The target is the sulfur carrier protein TusA from Gilliamella: MKADKELNTTGLRCPEPIMMVRKTMRELAVGQVLLVIADDLATTRDIPSFCRHMDHELLSSQIECPPFYYWIKKMH

The starting binder is a nanobody, numbered sequentially along its chain: QVQLQESGGGLVQAGGSLRLSCAASGTDDSLNVMGWYRQAPGKEREFVATITRGGMPIYADSVKGRFTISRDNAKNTVYLQMNSLKPEDTAVYYCAVIESYGYVTMYWGQGTQVTVSS

Folding the sequences together gives this model.
């Protein structure tokens, strides 16, 4: 699956990665996909939680080893 | 079903350069991330560099400014140009790819030895 926008949050720690994700999602059109790249372990909890609360779809993630990758579809 | 063919490792003096290549076969539309990890004797495997299908490179701090990752999407091949090599760069370097088709799968190469002598 291809991403419409890529966001690098490596080197940042909670709450900075999730704040950047929230801001960037506002800039997307419905149906677009954001690829988030992170190395903060907090994102393994925070990004799925954000997607559930905002009703966005977490299409896929790779969290087995750093850096972590999250594909998020804007649903609203 | 993704197969990885690594090349380019070897022995080099400190300050020298090497270029690693890894060709992926099996599918070309689902390889979203390609990259390199390394493992030195007695240490855990560590991230070196990855590059997205869109061309965004990510580097470990220890290699920034010395290593350059690139990919050729038409050939499904990732390259690692390693300049200004140091003895601490000595490790087995593993090609890694992330295939996302239905769900995410991470594939690993068998590794290529890089040895940097002082």
């Amino acid at each position: 699956m291809k991403a419409d926008k890529e966001l690098n949050t490596t080197g940042l720690r909670c709450p900075e990665p999730i704040m950047m994700v929230r801001k960037t999602m506002r800039e997307l059109a419905v149906g677009q996909v954001l690829l988030v790249i992170a190395d903060d372990l907090a994102t393994t909890r925070d990004i799925p939680s954000f997607c559930r609360h905002m009703d966005h779809e977490l299409l896929s993630s790779q969290i087995e080893c750093p850096p972590f990758y999250y594909w998020i579809k804007k649903m609203h | 079903q993704v197969q990885l063919q690594e090349s380019g490792g070897g022995l080099v003096q400190a300050g020298g350069s090497l270029r690693l290549s890894c060709a992926a076969s099996g599918t070309d539309d689902s390889l979203n991330v390609m990259g390199w990890y390394r493992q030195a004797p007695g240490k855990e495997r560590e991230f070196v560099a990855t590059i997205t299908r869109g061309g965004m490179p990510i580097y470990a701090d220890s290699v920034k400014g010395r290593f350059t990752i690139s990919r050729d999407n038409a050939k499904n091949t990732v390259y690692l140009q390693m300049n200004s090599l140091k003895p601490e760069d000595t490790a087995v370097y593993y090609c890694a790819v992330i295939e996302s088709y239905g769900y995410v799968t991470m594939y690993w190469g068998q590794g290529t030895q890089v040895t940097v002598s002082s």

All structures and binding effects described here are predicted by computation, not measured in a laboratory.

The first mutant puts valine in place of the binder's Ile58 in CDR2 and leucine in place of Met106 in CDR3. Ile58 rests against the target's Asn8 and Ile37, and Met106 against its Gln62 and Cys65. On this prediction, the edits would strengthen binding, and the mutant becomes the reference. Val58 meets the target's Thr10 and Ile37, Leu106 meets its Glu64, and the binder's Ser100 gains contact with target Met1. Shorter hydrophobic side chains may fit more easily here, though neither edit can be credited alone.

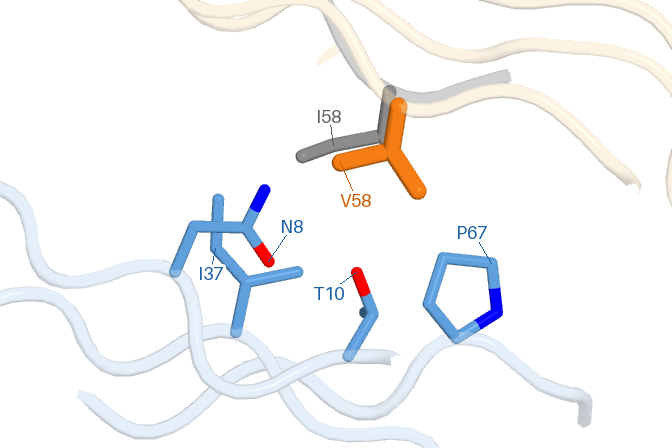
Valine in place of Ile58 near target Asn8, Thr10, Ile37 and Pro67, with the old side chain gray, the new one orange and the target blue. In every panel, a dashed line is a polar contact in that particular model; the text follows the consensus of the predictions, so the two can differ.

Next, threonine replaces the binder's Met56, arginine Gly102, proline Tyr103 and alanine Val104. On the target, Met56 touches Glu6, Asn8 and Ile37, Gly102 grazes Ser60, and Val104 covers Ser60 through Gln62 and Trp71; Tyr103 has no regular partner. With these edits, the binder is expected to bind better, and all are carried into the reference. Thr56 hydrogen-bonds to target Glu6, Arg102 forms a salt bridge with Glu57, and Ala104 makes a backbone hydrogen bond to Ser60, which Pro103 skims. The new polar pairings probably suit these acidic side chains and this target strand.

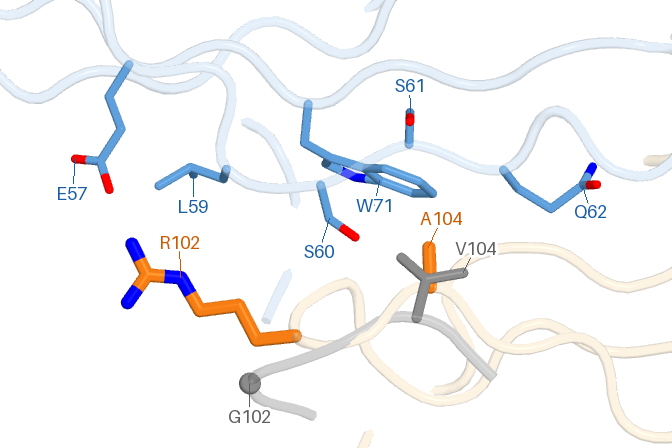
Alanine in place of Val104 and arginine in place of Gly102, near target Glu57, Ser60 and Trp71.

Serine then stands in place of the binder's Thr50, threonine of Ile98, valine of Arg102 and glutamine of Leu106. Thr50 hydrogen-bonds to target Tyr69, Ile98 lies against Gln62, Tyr69 and Trp71, Arg102 pairs with Glu57, and Leu106 touches Gln62. The model reads this as a large loss for binding, so the reference stays. Ser50 and Gln106 preserve their contacts, but Thr98 reaches neither aromatic ring, and Val102 trades the salt bridge for contact with target Leu59. Either loss could contribute.

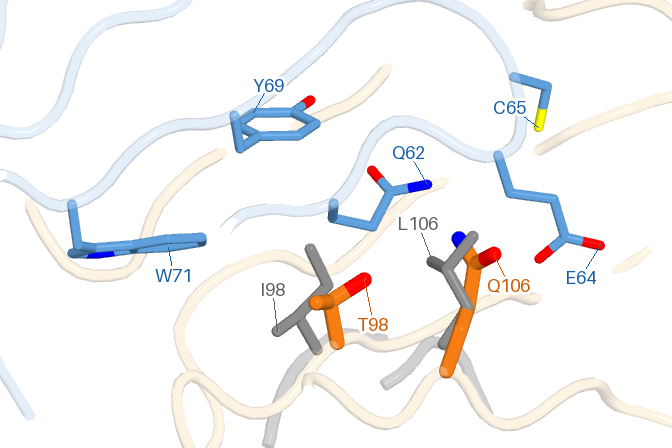
Threonine in place of Ile98 and glutamine in place of Leu106, near target Gln62, Tyr69 and Trp71.

Another mutant has isoleucine in place of the binder's Arg53, serine in place of Thr56, and phenylalanine in place of both Ile98 and Tyr101. Arg53 grazes target Met1 and Lys2, Thr56 engages Glu6 and Ile37, and Ile98 meets Gln62, Tyr69 and Trp71. Tyr101 touches target Met1, Leu59 and Trp71 and bonds to Ser60 through its backbone. As predicted, binding would be about the same, and the reference is kept. Ile53 meets target Lys2, Ser56 still bonds to Glu6, and both phenylalanines find contacts around Ser60 to Gln62. The new packing may offset the loss of the binder's Arg102 salt bridge.

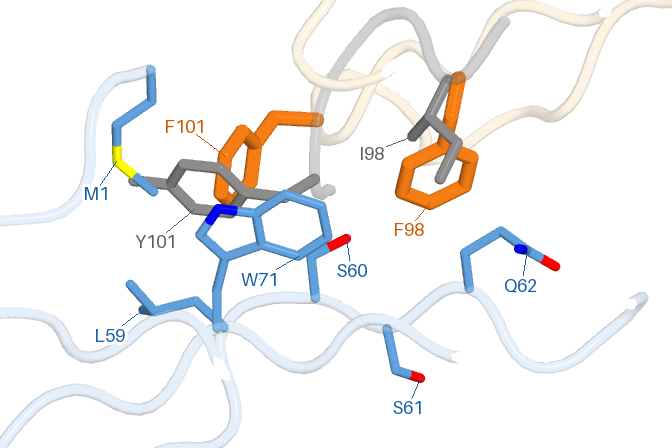
Phenylalanine in place of Tyr101 and Ile98 near target Met1, Ser60, Gln62 and Trp71, with the old binder laid onto the new pose.

Glutamate now replaces the binder's Gly54, isoleucine Thr56, alanine Pro103 and valine Ala104. Gly54 and Thr56 hydrogen-bond to target Glu6, while Pro103 skims Ser60 and Ala104 bonds to it. So edited, the binder is expected to bind far worse, and the edits are dropped. Glu54 and Ile56 merely lean on target Glu6, Val104 lacks the backbone bond, and Arg102 loses its salt bridge. Nonpolar contact seems a poor exchange for these pairings, and Glu54 also brings one acid against another.

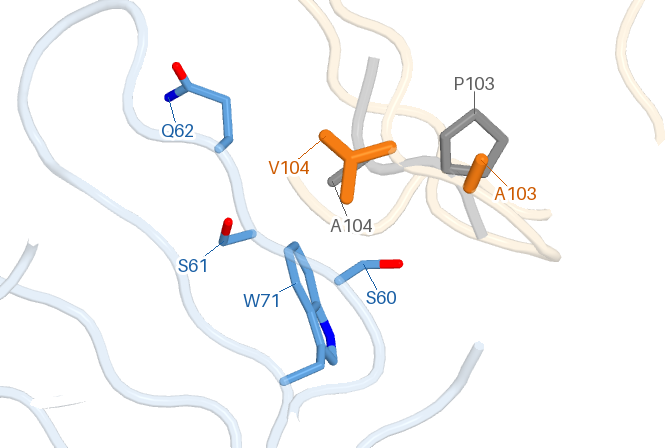
Valine in place of Ala104 and alanine in place of Pro103, near target Ser60, Ser61, Gln62 and Trp71.

The next mutant carries alanine in place of the binder's Thr50, arginine in place of Thr52 and Tyr101, and isoleucine in place of Leu106. The threonines hydrogen-bond to target Tyr69 and Glu6 respectively, Tyr101 spans Met1, Leu59 and Trp71, and Leu106 meets Gln62. This is a large predicted loss for binding, and the reference stands. No reliable complex emerges, so the new contacts are unknown. Alanine cannot make the bond to target Tyr69, and a long arginine may not fit at 52.

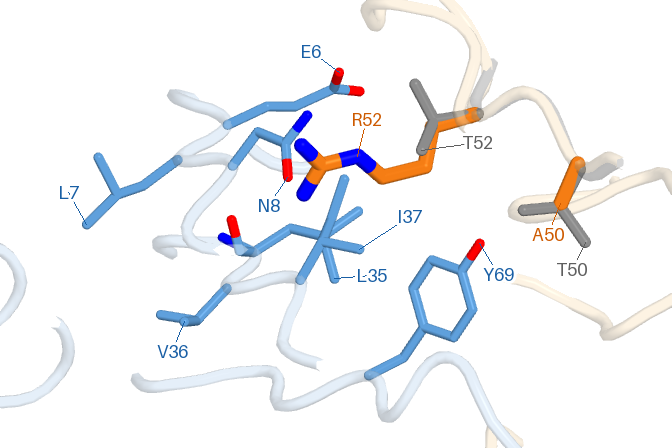
Arginine in place of Thr52 and alanine in place of Thr50 near target Glu6, Leu35 and Tyr69, with the mutant laid onto the reference pose.

Aspartate then takes the place of the binder's Thr50, serine of Thr56, leucine of Ile98 and alanine of Tyr101. The old residues engage, respectively, the target's Tyr69, its Glu6, its Tyr69 and Trp71, and its Met1 and Trp71. On this prediction, binding would be much weaker, and nothing is carried forward. The binder docks differently, with Asp50 pairing with target Arg13, Leu98 meeting Leu41 and Phe68, and Ser56 and Ala101 unengaged. The original site probably loses too much support, and a salt bridge elsewhere does not compensate.

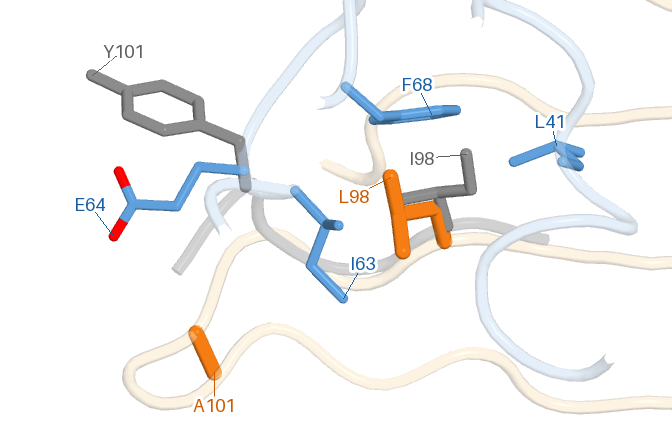
Leucine in place of Ile98 and alanine in place of Tyr101 near target Leu41 and Phe68, with the old binder laid onto the new pose.

Threonine in place of the binder's Ile98 is next paired with serine in place of Tyr101. Both old residues touch target Trp71, with Ile98 also reaching Tyr69 and Tyr101 reaching Met1 and Leu59. With this pair, the binder is modelled to bind worse, and the reference remains. Thr98 has no lasting contact and Ser101 only brushes target Met1, although the binder's Pro103 picks up Met1 and Trp71. Small polar side chains apparently cover this hydrophobic surface poorly.

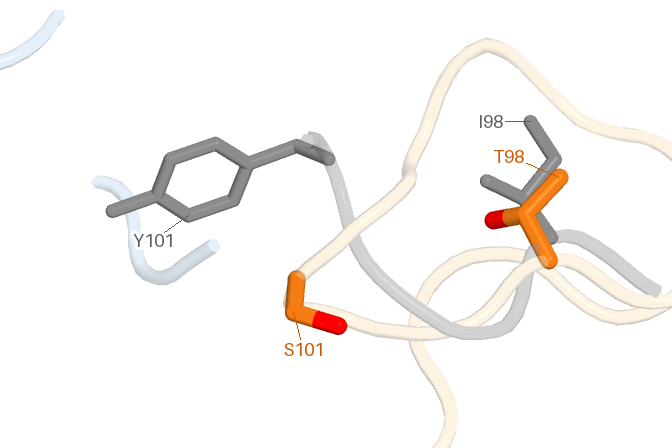
Serine in place of Tyr101 and threonine in place of Ile98, with the old binder laid onto the new pose and no target residue close enough to draw.

Leucine now replaces the binder's Thr50, asparagine Thr56, lysine Val58 and tyrosine Pro103. On the target, these contact Tyr69, Glu6 and Ile37, Thr10 and Pro67, and marginally Ser60, in that order. The computed result is a large loss for binding, leaving the reference unchanged. The model cannot place the binder with confidence. Leucine lacks the hydroxyl that bonds to target Tyr69, and lysine may put a charge where nonpolar contact is preferred.

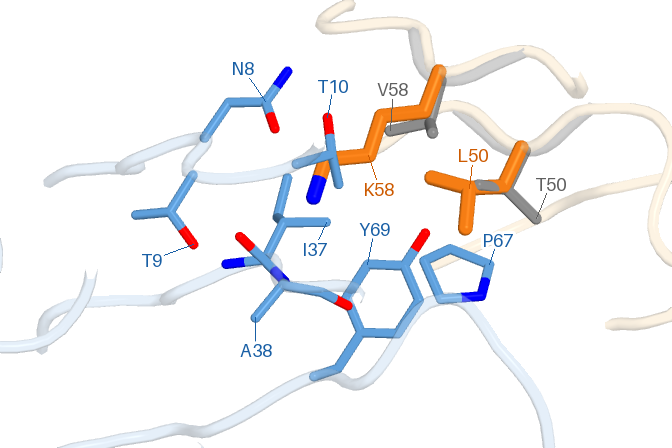
Lysine in place of Val58 and leucine in place of Thr50 near target Thr10, Pro67 and Tyr69, with the mutant laid onto the reference pose.

Another mutant has leucine in place of the binder's Thr52 and lysine in place of Ala104. Thr52 hydrogen-bonds to target Glu6 and touches Leu35, while Ala104 bonds to Ser60 and touches Trp71. The prediction is that binding would be far weaker, so neither edit is kept. Leu52 adds contact with target Ile37 but cannot bond to Glu6, Lys104 finds no stable partner, and the Arg102 salt bridge disappears. Both positions seem to favor short side chains that let hydrogen bonds form.

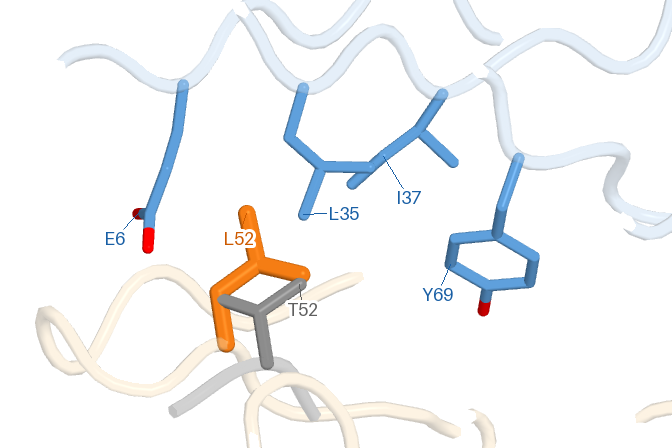
Leucine in place of Thr52, near target Glu6, Leu35, Ile37 and Tyr69.

Tyrosine then replaces the binder's Val33 in CDR1, lysine Arg53, threonine Ile98 and asparagine Leu106. Val33 and Ile98 both sit against target Tyr69 and Trp71, Arg53 grazes Met1 and Lys2, and Leu106 touches Gln62. With these in place, the binder is expected to bind much worse, and the reference holds. There is no dependable complex to inspect. Tyr33 might crowd the target's aromatic rings while Thr98 leaves them poorly covered.

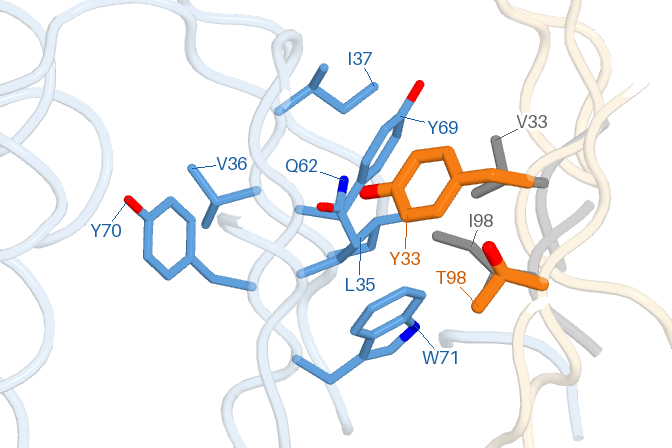
Tyrosine in place of Val33 and threonine in place of Ile98 near target Gln62, Tyr69 and Trp71, with the mutant laid onto the reference pose.

The next mutant puts glutamate in place of the binder's Ser30, aspartate of Arg53, isoleucine of Glu99 and phenylalanine of Tyr101. Ser30 and Glu99 have no regular partners, Arg53 grazes target Met1 and Lys2, and Tyr101 touches Met1, Leu59 and Trp71 while bonding to Ser60. The model counts this as a gain for binding, and the mutant becomes the reference. Glu30 brushes target Lys2, Ile99 stays unengaged, Phe101 retains only the backbone bond, and Ala104 gains Gln62. More negative charge near target Lys2 may help, but Asp53 also sits near the acidic Glu6, and the contacts do not clearly explain the result.

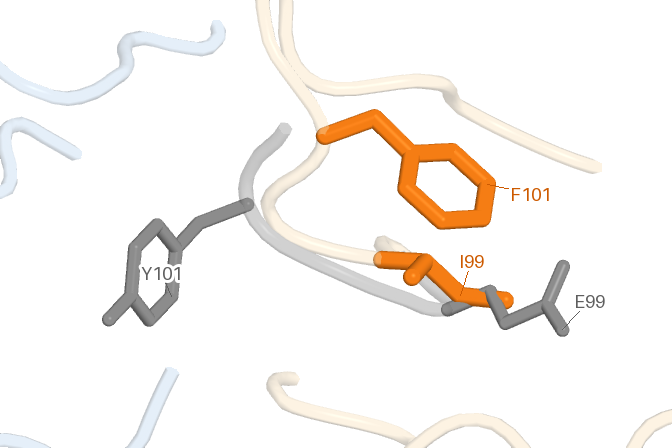
Phenylalanine in place of Tyr101 and isoleucine in place of Glu99, with the old binder laid onto the new pose and no target residue close enough to draw.

Phenylalanine now replaces the binder's Asp29, which has no consistent contact, and arginine replaces Phe101, whose backbone bonds to target Ser60. On this prediction, the edits would weaken binding greatly, and both are discarded. Phe29 remains unengaged and Arg101 keeps the bond, but the binder's Asn32 loses target Met1 and Trp71. The effect looks indirect, perhaps through loop shape or added positive charge.

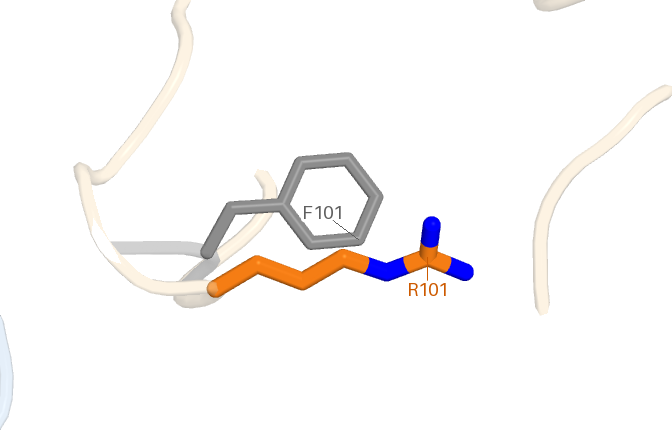
Arginine in place of Phe101, with no target residue close enough to draw.

Arginine then stands in place of the binder's Asp53, leucine of Val58, threonine of Ile98 and methionine of Arg102. Asp53 lies near target Glu6, Val58 touches Thr10 and Pro67, Ile98 touches Gln62 and Tyr69, and Arg102 holds Glu57 and Leu59. This binder is expected to bind far worse, so the reference stays. Arg53 meets target Met1, but Leu58 loses Thr10, Thr98 loses Tyr69, and Met102 only skims Ser60. The binder's Phe101 and Ala104 also lose their bonds to Ser60, suggesting that CDR3 loosens from the target strand.

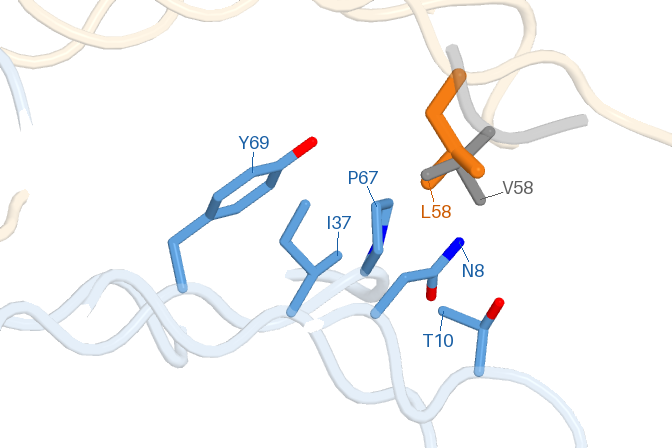
Leucine in place of Val58, near target Thr10, Ile37 and Pro67.

Another mutant has arginine in place of the binder's Asn32, isoleucine in place of Val33 and Gly54, and asparagine in place of Phe101. Asn32 bonds to the backbone of target Met1 and touches Trp71, Val33 meets Tyr69 and Trp71, Gly54 grazes Glu6, and Phe101 bonds to Ser60. The computed outcome is a loss for binding, and the edits are set aside. The hydrogen bonds survive, Ile33 keeps both rings, and Ile54 leans on target Glu6. Arg32, however, leaves Trp71 for target Lys2, where like charges may repel.

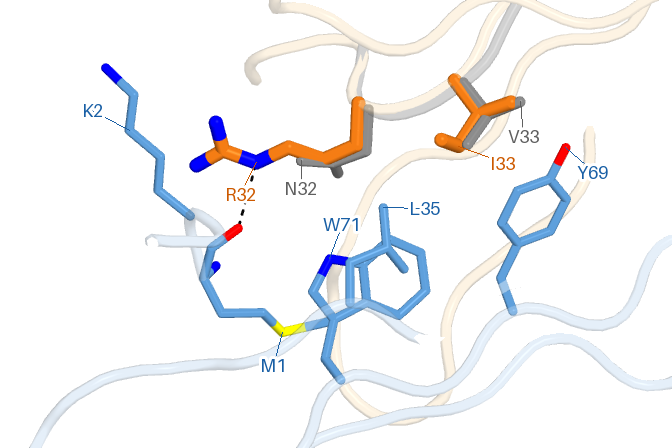
Arginine in place of Asn32 and isoleucine in place of Val33, near target Met1, Lys2, Tyr69 and Trp71.

Aspartate in place of the binder's Thr50 is then combined with leucine in place of Phe101. Thr50 hydrogen-bonds to target Tyr69, and the backbone of Phe101 to Ser60. As predicted, binding would be much weaker, and the reference is retained. No trustworthy arrangement is found. Burying a charge beside target Tyr69 is a plausible cost, although losing the ring at 101 may also matter.

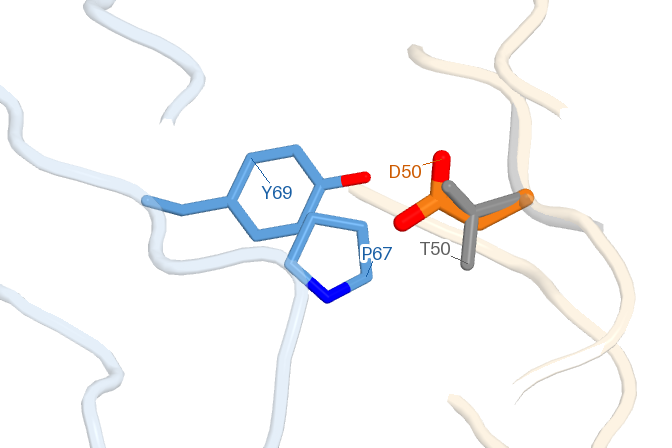
Aspartate in place of Thr50 near target Pro67 and Tyr69, with the mutant laid onto the reference pose.

The best design overall is this reference, which has a confidently modelled interface and is predicted to bind far better than the start: QVQLQESGGGLVQAGGSLRLSCAASGTDDELNVMGWYRQAPGKEREFVATITDGGTPVYADSVKGRFTISRDNAKNTVYLQMNSLKPEDTAVYYCAVIISFRPATLYWGQGTQVTVSS

It carries the new residues Glu30, Asp53, Thr56, Val58, Ile99, Phe101, Arg102, Pro103, Ala104 and Leu106.

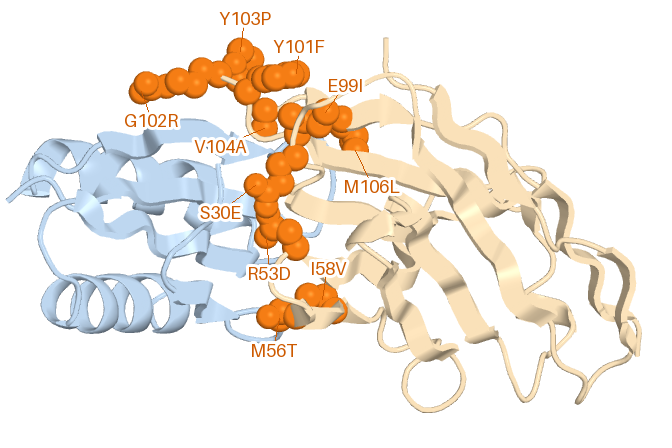
The whole final complex, with the target pale blue, the binder pale orange and the side chains that differ from the start as orange spheres.

The predictions favor a binder that covers the target's Tyr69 and Trp71 with hydrophobic side chains, such as Val33 and Ile98, and surrounds them with polar pairings. Short hydroxyl-bearing residues suit CDR2, where Thr50 bonds to target Tyr69, and Thr52 and Thr56 to Glu6. In CDR3 they favor an aromatic residue at 101, arginine at 102 for target Glu57, and a small residue at 104, with the backbone bonding to target Ser60. The binder's Asn32 and Ser100 hold target Met1, while Val58 and the untested framework residues Tyr37, Phe47 and Trp108 cover the target loop from Cys65 to Pro67.

The predictions disfavor replacing the binder's Thr50 or Thr52, putting threonine at 98, removing the ring at 101 or the charge at 102, and enlarging 104. Since every edit came in combination, these are patterns across mutants, and the effect of any single residue remains an inference.